The target was an IclR family transcriptional regulator from Pasteurellaceae.

Target sequence: MTELKGTDNKATRRVLNVIRALKGYSLGGLSNTEIAERLHESPVNITRALAVLIDEGFAIKLDNGRFALSIQVLQIATAHSNECNSAIDRVHQLNQRIAAGALN

Starting minibinder sequence: SNAGNFPYLPPAERRAIAEELLRRVKELQRSIERKAVEEVGREIKEIIELLGYVNLFAYNFFSSLYDDAKGNRAVQKRMLELMRAALEVLLQ

This is the structural model for those sequences.
């Protein structure tokens, strides 16, 4: 049988966990060593994960030599938040119509 | 008092504020080397406070980072890049 399963999910999960570890460090970043310590990973594995993130535009190396989430991640989050605001705006519009009808 | 609460504003008013904030961010980017670090820090704080009327995610995100930026020009430059990117998305 050919079941489509990831035969090595550790490397993929590591990439995602590096994103989580960089939360809150968008301005100053974290070093390879600091990320490795937080994730209980070797520095070599963290360097490889960072290379993937940088190649895909999800992380950058700052001028201080540390790593941070890229502008692309912020843009995705901001667009997501703005979609939520649009839903809130629609609720406000509905409530205004209900209130106007209730007052007659 | 700490104004963590922002009244709802209609979309047109939020957009007008976002446009003004984007203009301020761009001007700060152009002028940052000519301004004192403390002056830039105060202008950044004012932008963050007004972001609360535009988008609570952006307000909370940049508020959490302000202490790192208020006295450091290199960090201020990166914060302005992030602010510009967020505001540009909000105005799309």
């Amino acid at each position: 049988m050919t079941e489509l399963k990831g035969t090595d999910n550790k490397a993929t999960r590591r990439v995602l966990n590096v994103i989580r570890a960089l939360k809150g460090y968008s301005l100053g970043g974290l070093s390879n060593t600091e990320i490795a310590e937080r994730l209980h990973e070797s520095p070599v594995n963290i360097t490889r994960a960072l290379a993937v993130l940088i190649d895909e535009g999800f992380a950058i190396k700052l001028d201080n030599g540390r790593f941070a989430l890229s502008i692309q991640v912020l843009q995705i989050a901001t667009a997501h938040s703005n979609e939520c605001n649009s839903a809130i705006d629609r609720v406000h519009q509905l409530n205004q119509r209900i209130a106007a009808g209730a007052l007659n | 008092s700490n104004a963590g609460n922002f009244p709802y504003l209609p979309p047109a008013e939020r957009r007008a504020i976002a446009e003004e904030l984007l203009r301020r961010v761009k001007e700060l980017q152009r002028s940052i080397e000519r301004k004192a670090v403390e002056e830039v820090g105060r202008e950044i704080k004012e932008i963050i406070e007004l972001l609360g009327y535009v988008n609570l995610f952006a307000y909370n995100f940049f508020s959490s980072l302000y202490d790192d930026a208020k006295g450091n020009r290199a960090v201020q430059k990166r914060m302005l890049e992030l602010m510009r990117a967020a505001l540009e998305v909000l105005l799309q």

Everything said here about binding derives from computed structures and outcomes, not from measurement.

## Variant 1

Two binder substitutions were made: L to Y at position 65 and R to I at position 78. L65 had rested on target L27, while R78 had hydrogen-bonded to the backbone of target S26 and L69 and lain against L27 and L62. The pair was predicted to destabilize the complex severely. Y65 hydrogen-bonded to the target's G24–S26 backbone, but I78 only grazed L27. Losing arginine's reach and hydrogen bonds may have outweighed the gain.

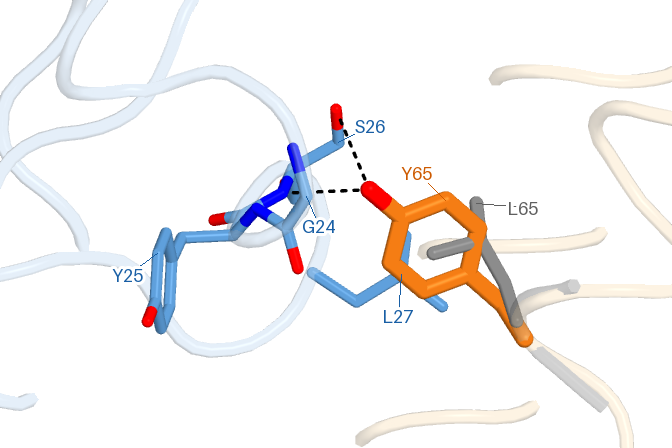
L to Y at position 65 near target G24–L27, with the old side chain gray, the new one orange and target residues blue. Here and below, any dashes link polar atoms that lie close in one sampled model; a bond that most other predictions lack is treated as absent in the text.

## Variant 2

This variant combined A to G at position 69, which had grazed target L27, with L to I at position 82, which had contacted target I71 and L74. It was predicted to destabilize the complex. G69 made no lasting contact, and I82 exchanged I71 for S26. Both replacements suit helices less well, which may have contributed.

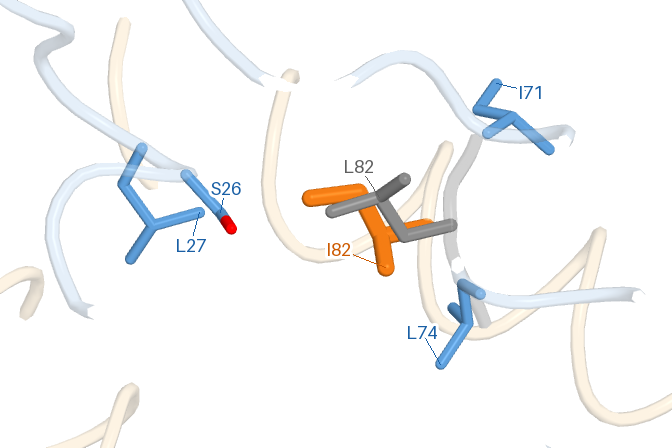
L to I at position 82, with target S26, L27, I71 and L74.

## Variant 3

Helix 3 received F to E at position 57 and F to D at position 61. Both rings had touched target L74, and F57 also A77, T78 and S81. The changes were predicted to destabilize the complex greatly. E57 hydrogen-bonded to S81, D61 disengaged, and binder L82 and A86 lost contacts. Carboxylates probably suited this largely nonpolar surface poorly.

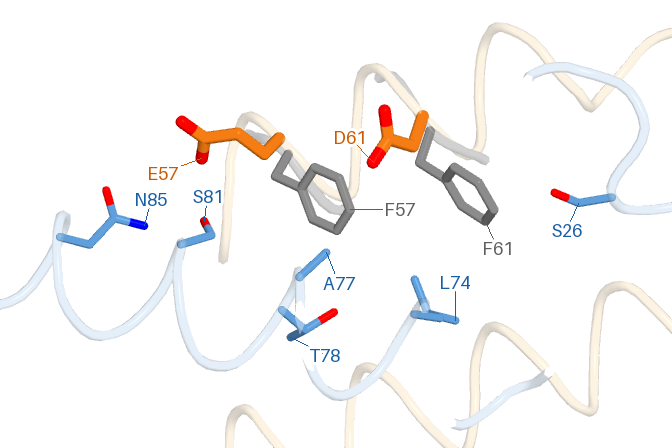
F to E at position 57 and F to D at position 61, with target L74, A77, T78 and S81.

## Variant 4

R to H at position 14, in helix 1, replaced a salt-bridge partner of target D89. This alone was predicted to destabilize the complex severely. Histidine, shorter and mostly uncharged, scarcely reached D89, suggesting that the ion pair mattered.

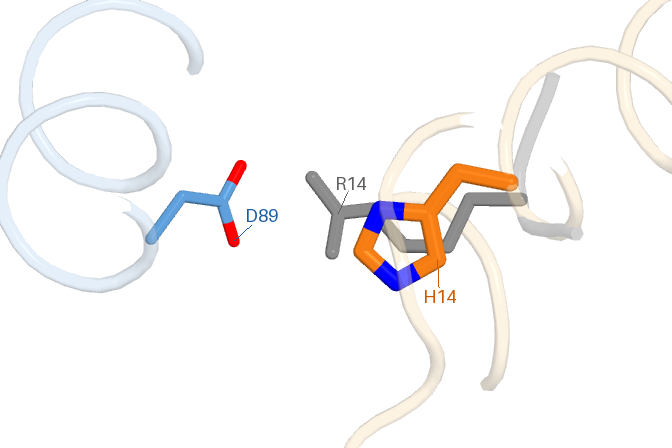
R to H at position 14, with target D89.

## Variant 5

Y to R at position 8 accompanied D to L at position 68. Y8, in a loop, had hydrogen-bonded to target D89 and touched H92; D68 had brushed target L27. The combination was predicted to destabilize the complex. R8 formed a salt bridge with D89 and contacted I88, while L68 settled on L27. These apparently favorable contacts did not explain the result.

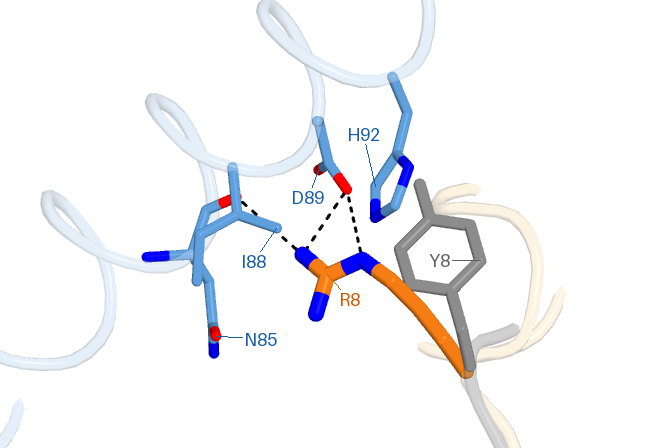
Y to R at position 8, with target N85, I88, D89 and H92.

## Variant 6

Helix 4 received R to F at position 78, the hydrogen-bond donor to target S26 and L69, and L to Y at position 90, which had met target T78 and N82. Together they were predicted to destabilize the complex greatly. No reliable binding arrangement emerged, so new contacts could not be assigned. Lost hydrogen bonds or aromatic crowding were possible causes.

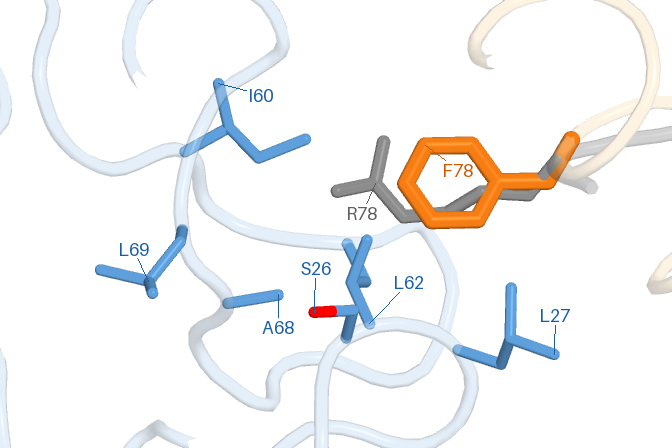
R to F at position 78, with target S26, L27, L62 and L69.

## Variant 7

The substitutions were L to F at position 82, against target I71 and L74, and L to A at position 90, against target T78 and N82. They were predicted to destabilize the complex. F82 additionally reached L27, but A90 retained little contact. Despite new hydrogen bonds elsewhere, binder F57 lost target T78 and S81, and binder R78 lost its bond to target L69, suggesting a shifted fit.

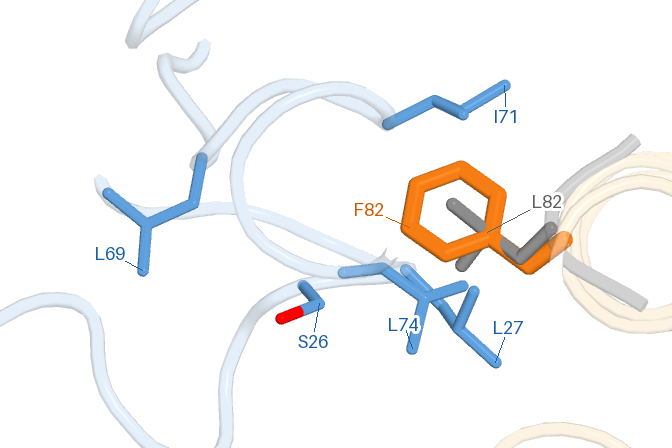
L to F at position 82, with target L27, I71 and L74.

## Variant 8

L to Q at position 90 altered the same contact with target T78 and N82. This single change was predicted to destabilize the complex. Q90 hydrogen-bonded to N82, and further hydrogen bonds appeared elsewhere, but these apparently did not compensate for leucine's nonpolar packing.

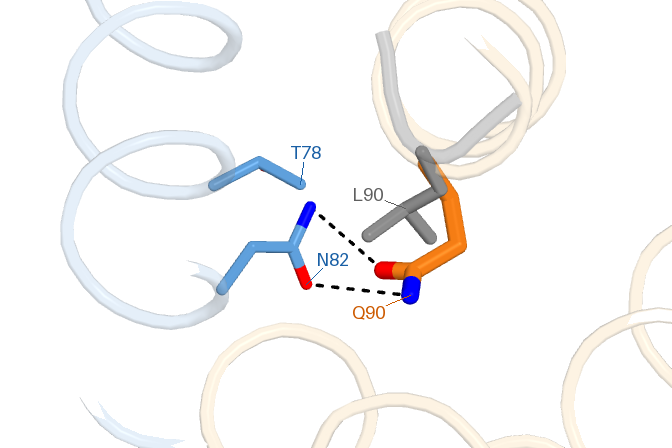
L to Q at position 90, with target T78 and N82.

## Variant 9

D to E at position 68 lengthened a helix 3 residue that had only brushed target L27. The substitution was predicted to stabilize the complex, and the variant became the parent sequence. E68 lay against L27 and hydrogen-bonded to the target G28 backbone, plausibly because the extra methylene brought this loop within reach.

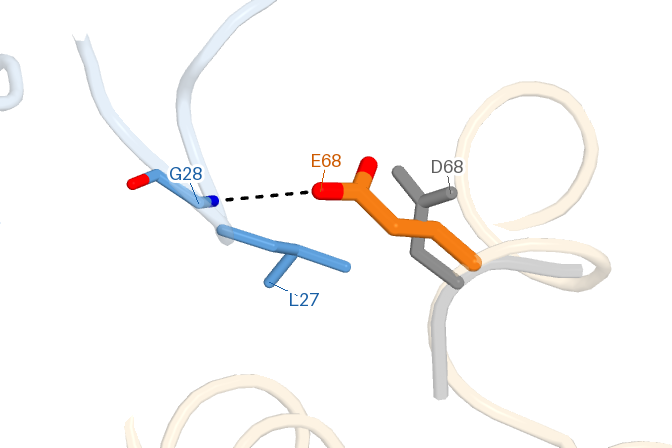
D to E at position 68, with target L27 and G28.

## Variant 10

L to Q at position 65 was paired with E to D at position 68. Both old residues had contacted target L27, and E68 also G28. Predicted stability was essentially unchanged, and the parent sequence was kept. Q65 still touched L27, whereas D68 disengaged. Glutamine may have offset that loss, although the contacts did not show how.

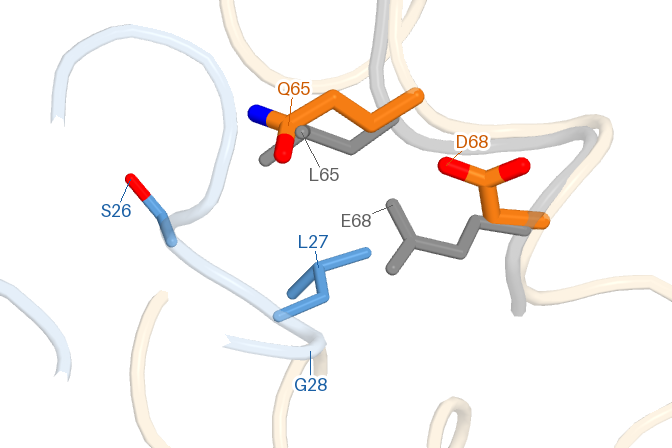
L to Q at position 65 and E to D at position 68, with target S26, L27 and G28.

## Variant 11

F to L at position 61 changed a residue resting on target L74. It was predicted to destabilize the complex severely. L61 hardly reached L74, binder E68 lost its bond to target G28, and binder L82 lost target I71. Hydrophobicity alone seemed insufficient; the ring's size and shape probably supported neighboring contacts.

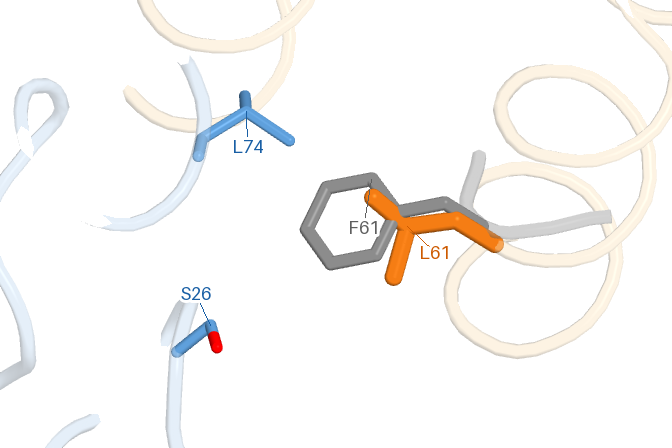
F to L at position 61, with target S26 and L74.

## Variant 12

N to L at position 55 was combined with F to Y at position 57. N55, in a loop, had hydrogen-bonded to target S81, and F57 had covered target L74, A77, T78 and S81. The variant was predicted to destabilize the complex. L55 met T78, while Y57 kept only L74 and A77. Neither engaged S81, which may explain the cost.

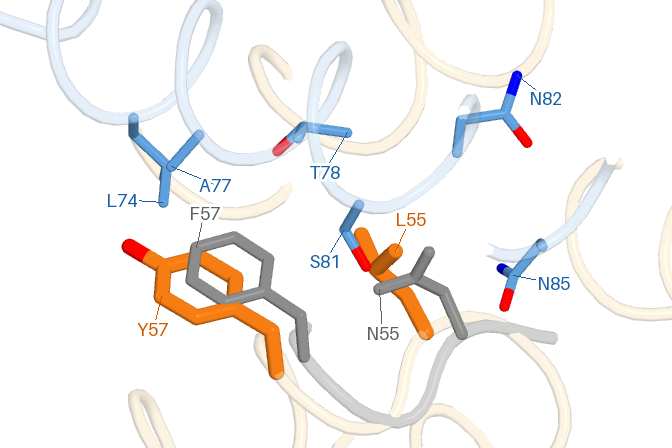
N to L at position 55 and F to Y at position 57, with target L74, A77, T78 and S81.

## Variant 13

Here F to Q at position 57, spanning target L74 to S81, joined L to Y at position 65, on target L27. The pair was predicted to leave stability about the same, so the parent sequence stood. Q57 contacted only S81, with a hydrogen bond, and binder E68 lost its packing on L27. Y65 again bonded to the target's G24–S26 backbone, perhaps compensating. Its tolerance here implicated the arginine replacement in variant 1.

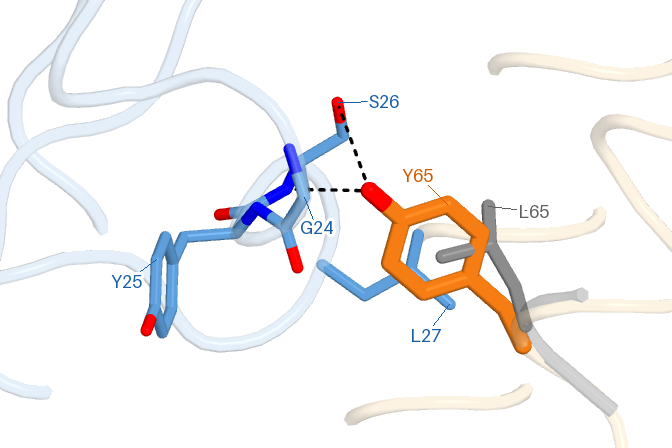
L to Y at position 65, with target G24, Y25, S26 and L27.

## Variant 14

Helix 4 received A to R at position 74, previously without lasting contact, and V to F at position 75, previously on target L27. The changes were predicted to stabilize the complex, and both entered the parent sequence. F75 covered L27 and G28, R74 brushed target D63 and N64, and binder L65 gained target S26. Binder E68 lost its packing and hydrogen bond, so the ring may have taken over at this loop, though neither substitution was tested alone.

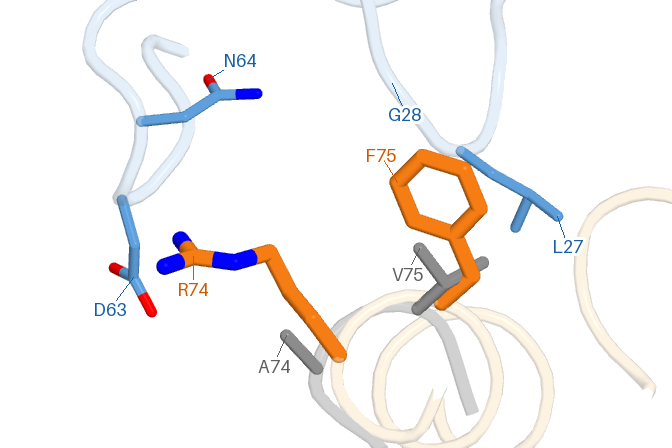
A to R at position 74 and V to F at position 75, with target L27, G28, D63 and N64.

## Variant 15

E to D at position 68, now only grazing target G24 and L27, accompanied A to L at position 85, against target I71 and Q75. This was predicted to destabilize the complex. D68 remained marginal, L85 kept only I71, and binder L82 lost I71. Leucine may have crowded a site suited to alanine.

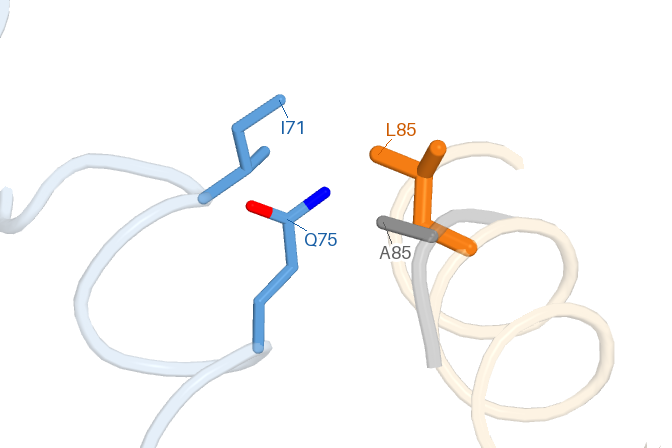
A to L at position 85, with target I71 and Q75.

## Variant 16

Y to R at position 8 was paired with A to L at position 58. Y8 had touched target I88, D89 and H92; A58 had made no lasting contact. The pair was predicted to stabilize the complex and was retained. R8 formed a salt bridge with D89, hydrogen-bonded to N85 and contacted I88, while L58 reached target T78. Either could have helped; because R8 also appeared in variant 5, its value may depend on context.

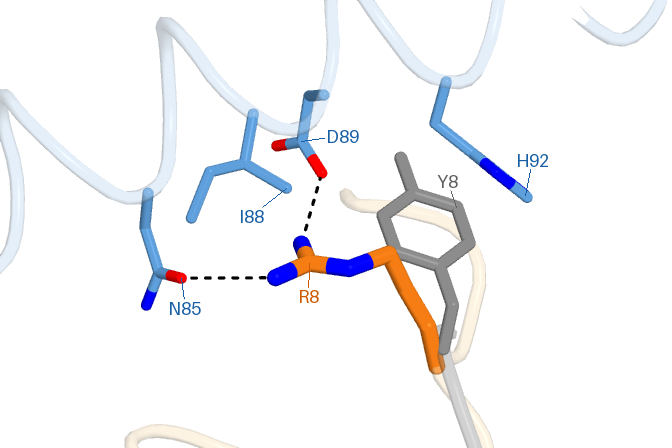
Y to R at position 8, with target N85, I88, D89 and H92.

## Final design and target preferences

Variant 16 was the best design overall. It carried R8, L58, E68, R74 and F75 and, with a confidently modelled interface, was predicted to form a far more stable complex than the starting binder.

Final sequence: SNAGNFPRLPPAERRAIAEELLRRVKELQRSIERKAVEEVGREIKEIIELLGYVNLFLYNFFSSLYDEAKGNRRFQKRMLELMRAALEVLLQ

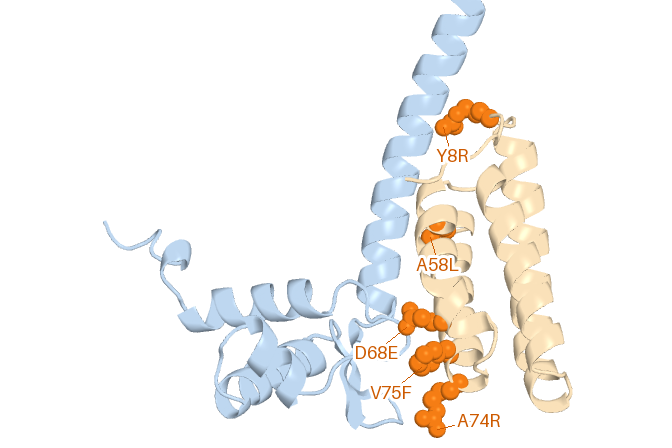
The final complex, with the target pale blue, the binder pale orange and side chains differing from the start as orange spheres.

The predictions favored nonpolar coverage of the target helix around I71, L74 and T78, with binder F61 and L90 best supported by single substitutions. Binder F57, L58, L82 and a small A85 completed this surface, although position 57 tolerated glutamine alongside Y65. At the target's S26–G28 loop, they favored a long hydrogen-bond donor, binder R78, and bulk from F75, while position 65 accepted varied side chains. Binder E68 helped before F75 and R74 arrived.

Near acidic target residues, the predictions favored arginine: binder R14 above all, joined by R8 at target D89, and R74, which formed a salt bridge with target D63 in the final model. They disfavored shortening R14 or F61, making position 90 polar and, on evidence from paired substitutions, replacing R78, enlarging A85 or placing carboxylates against target L74.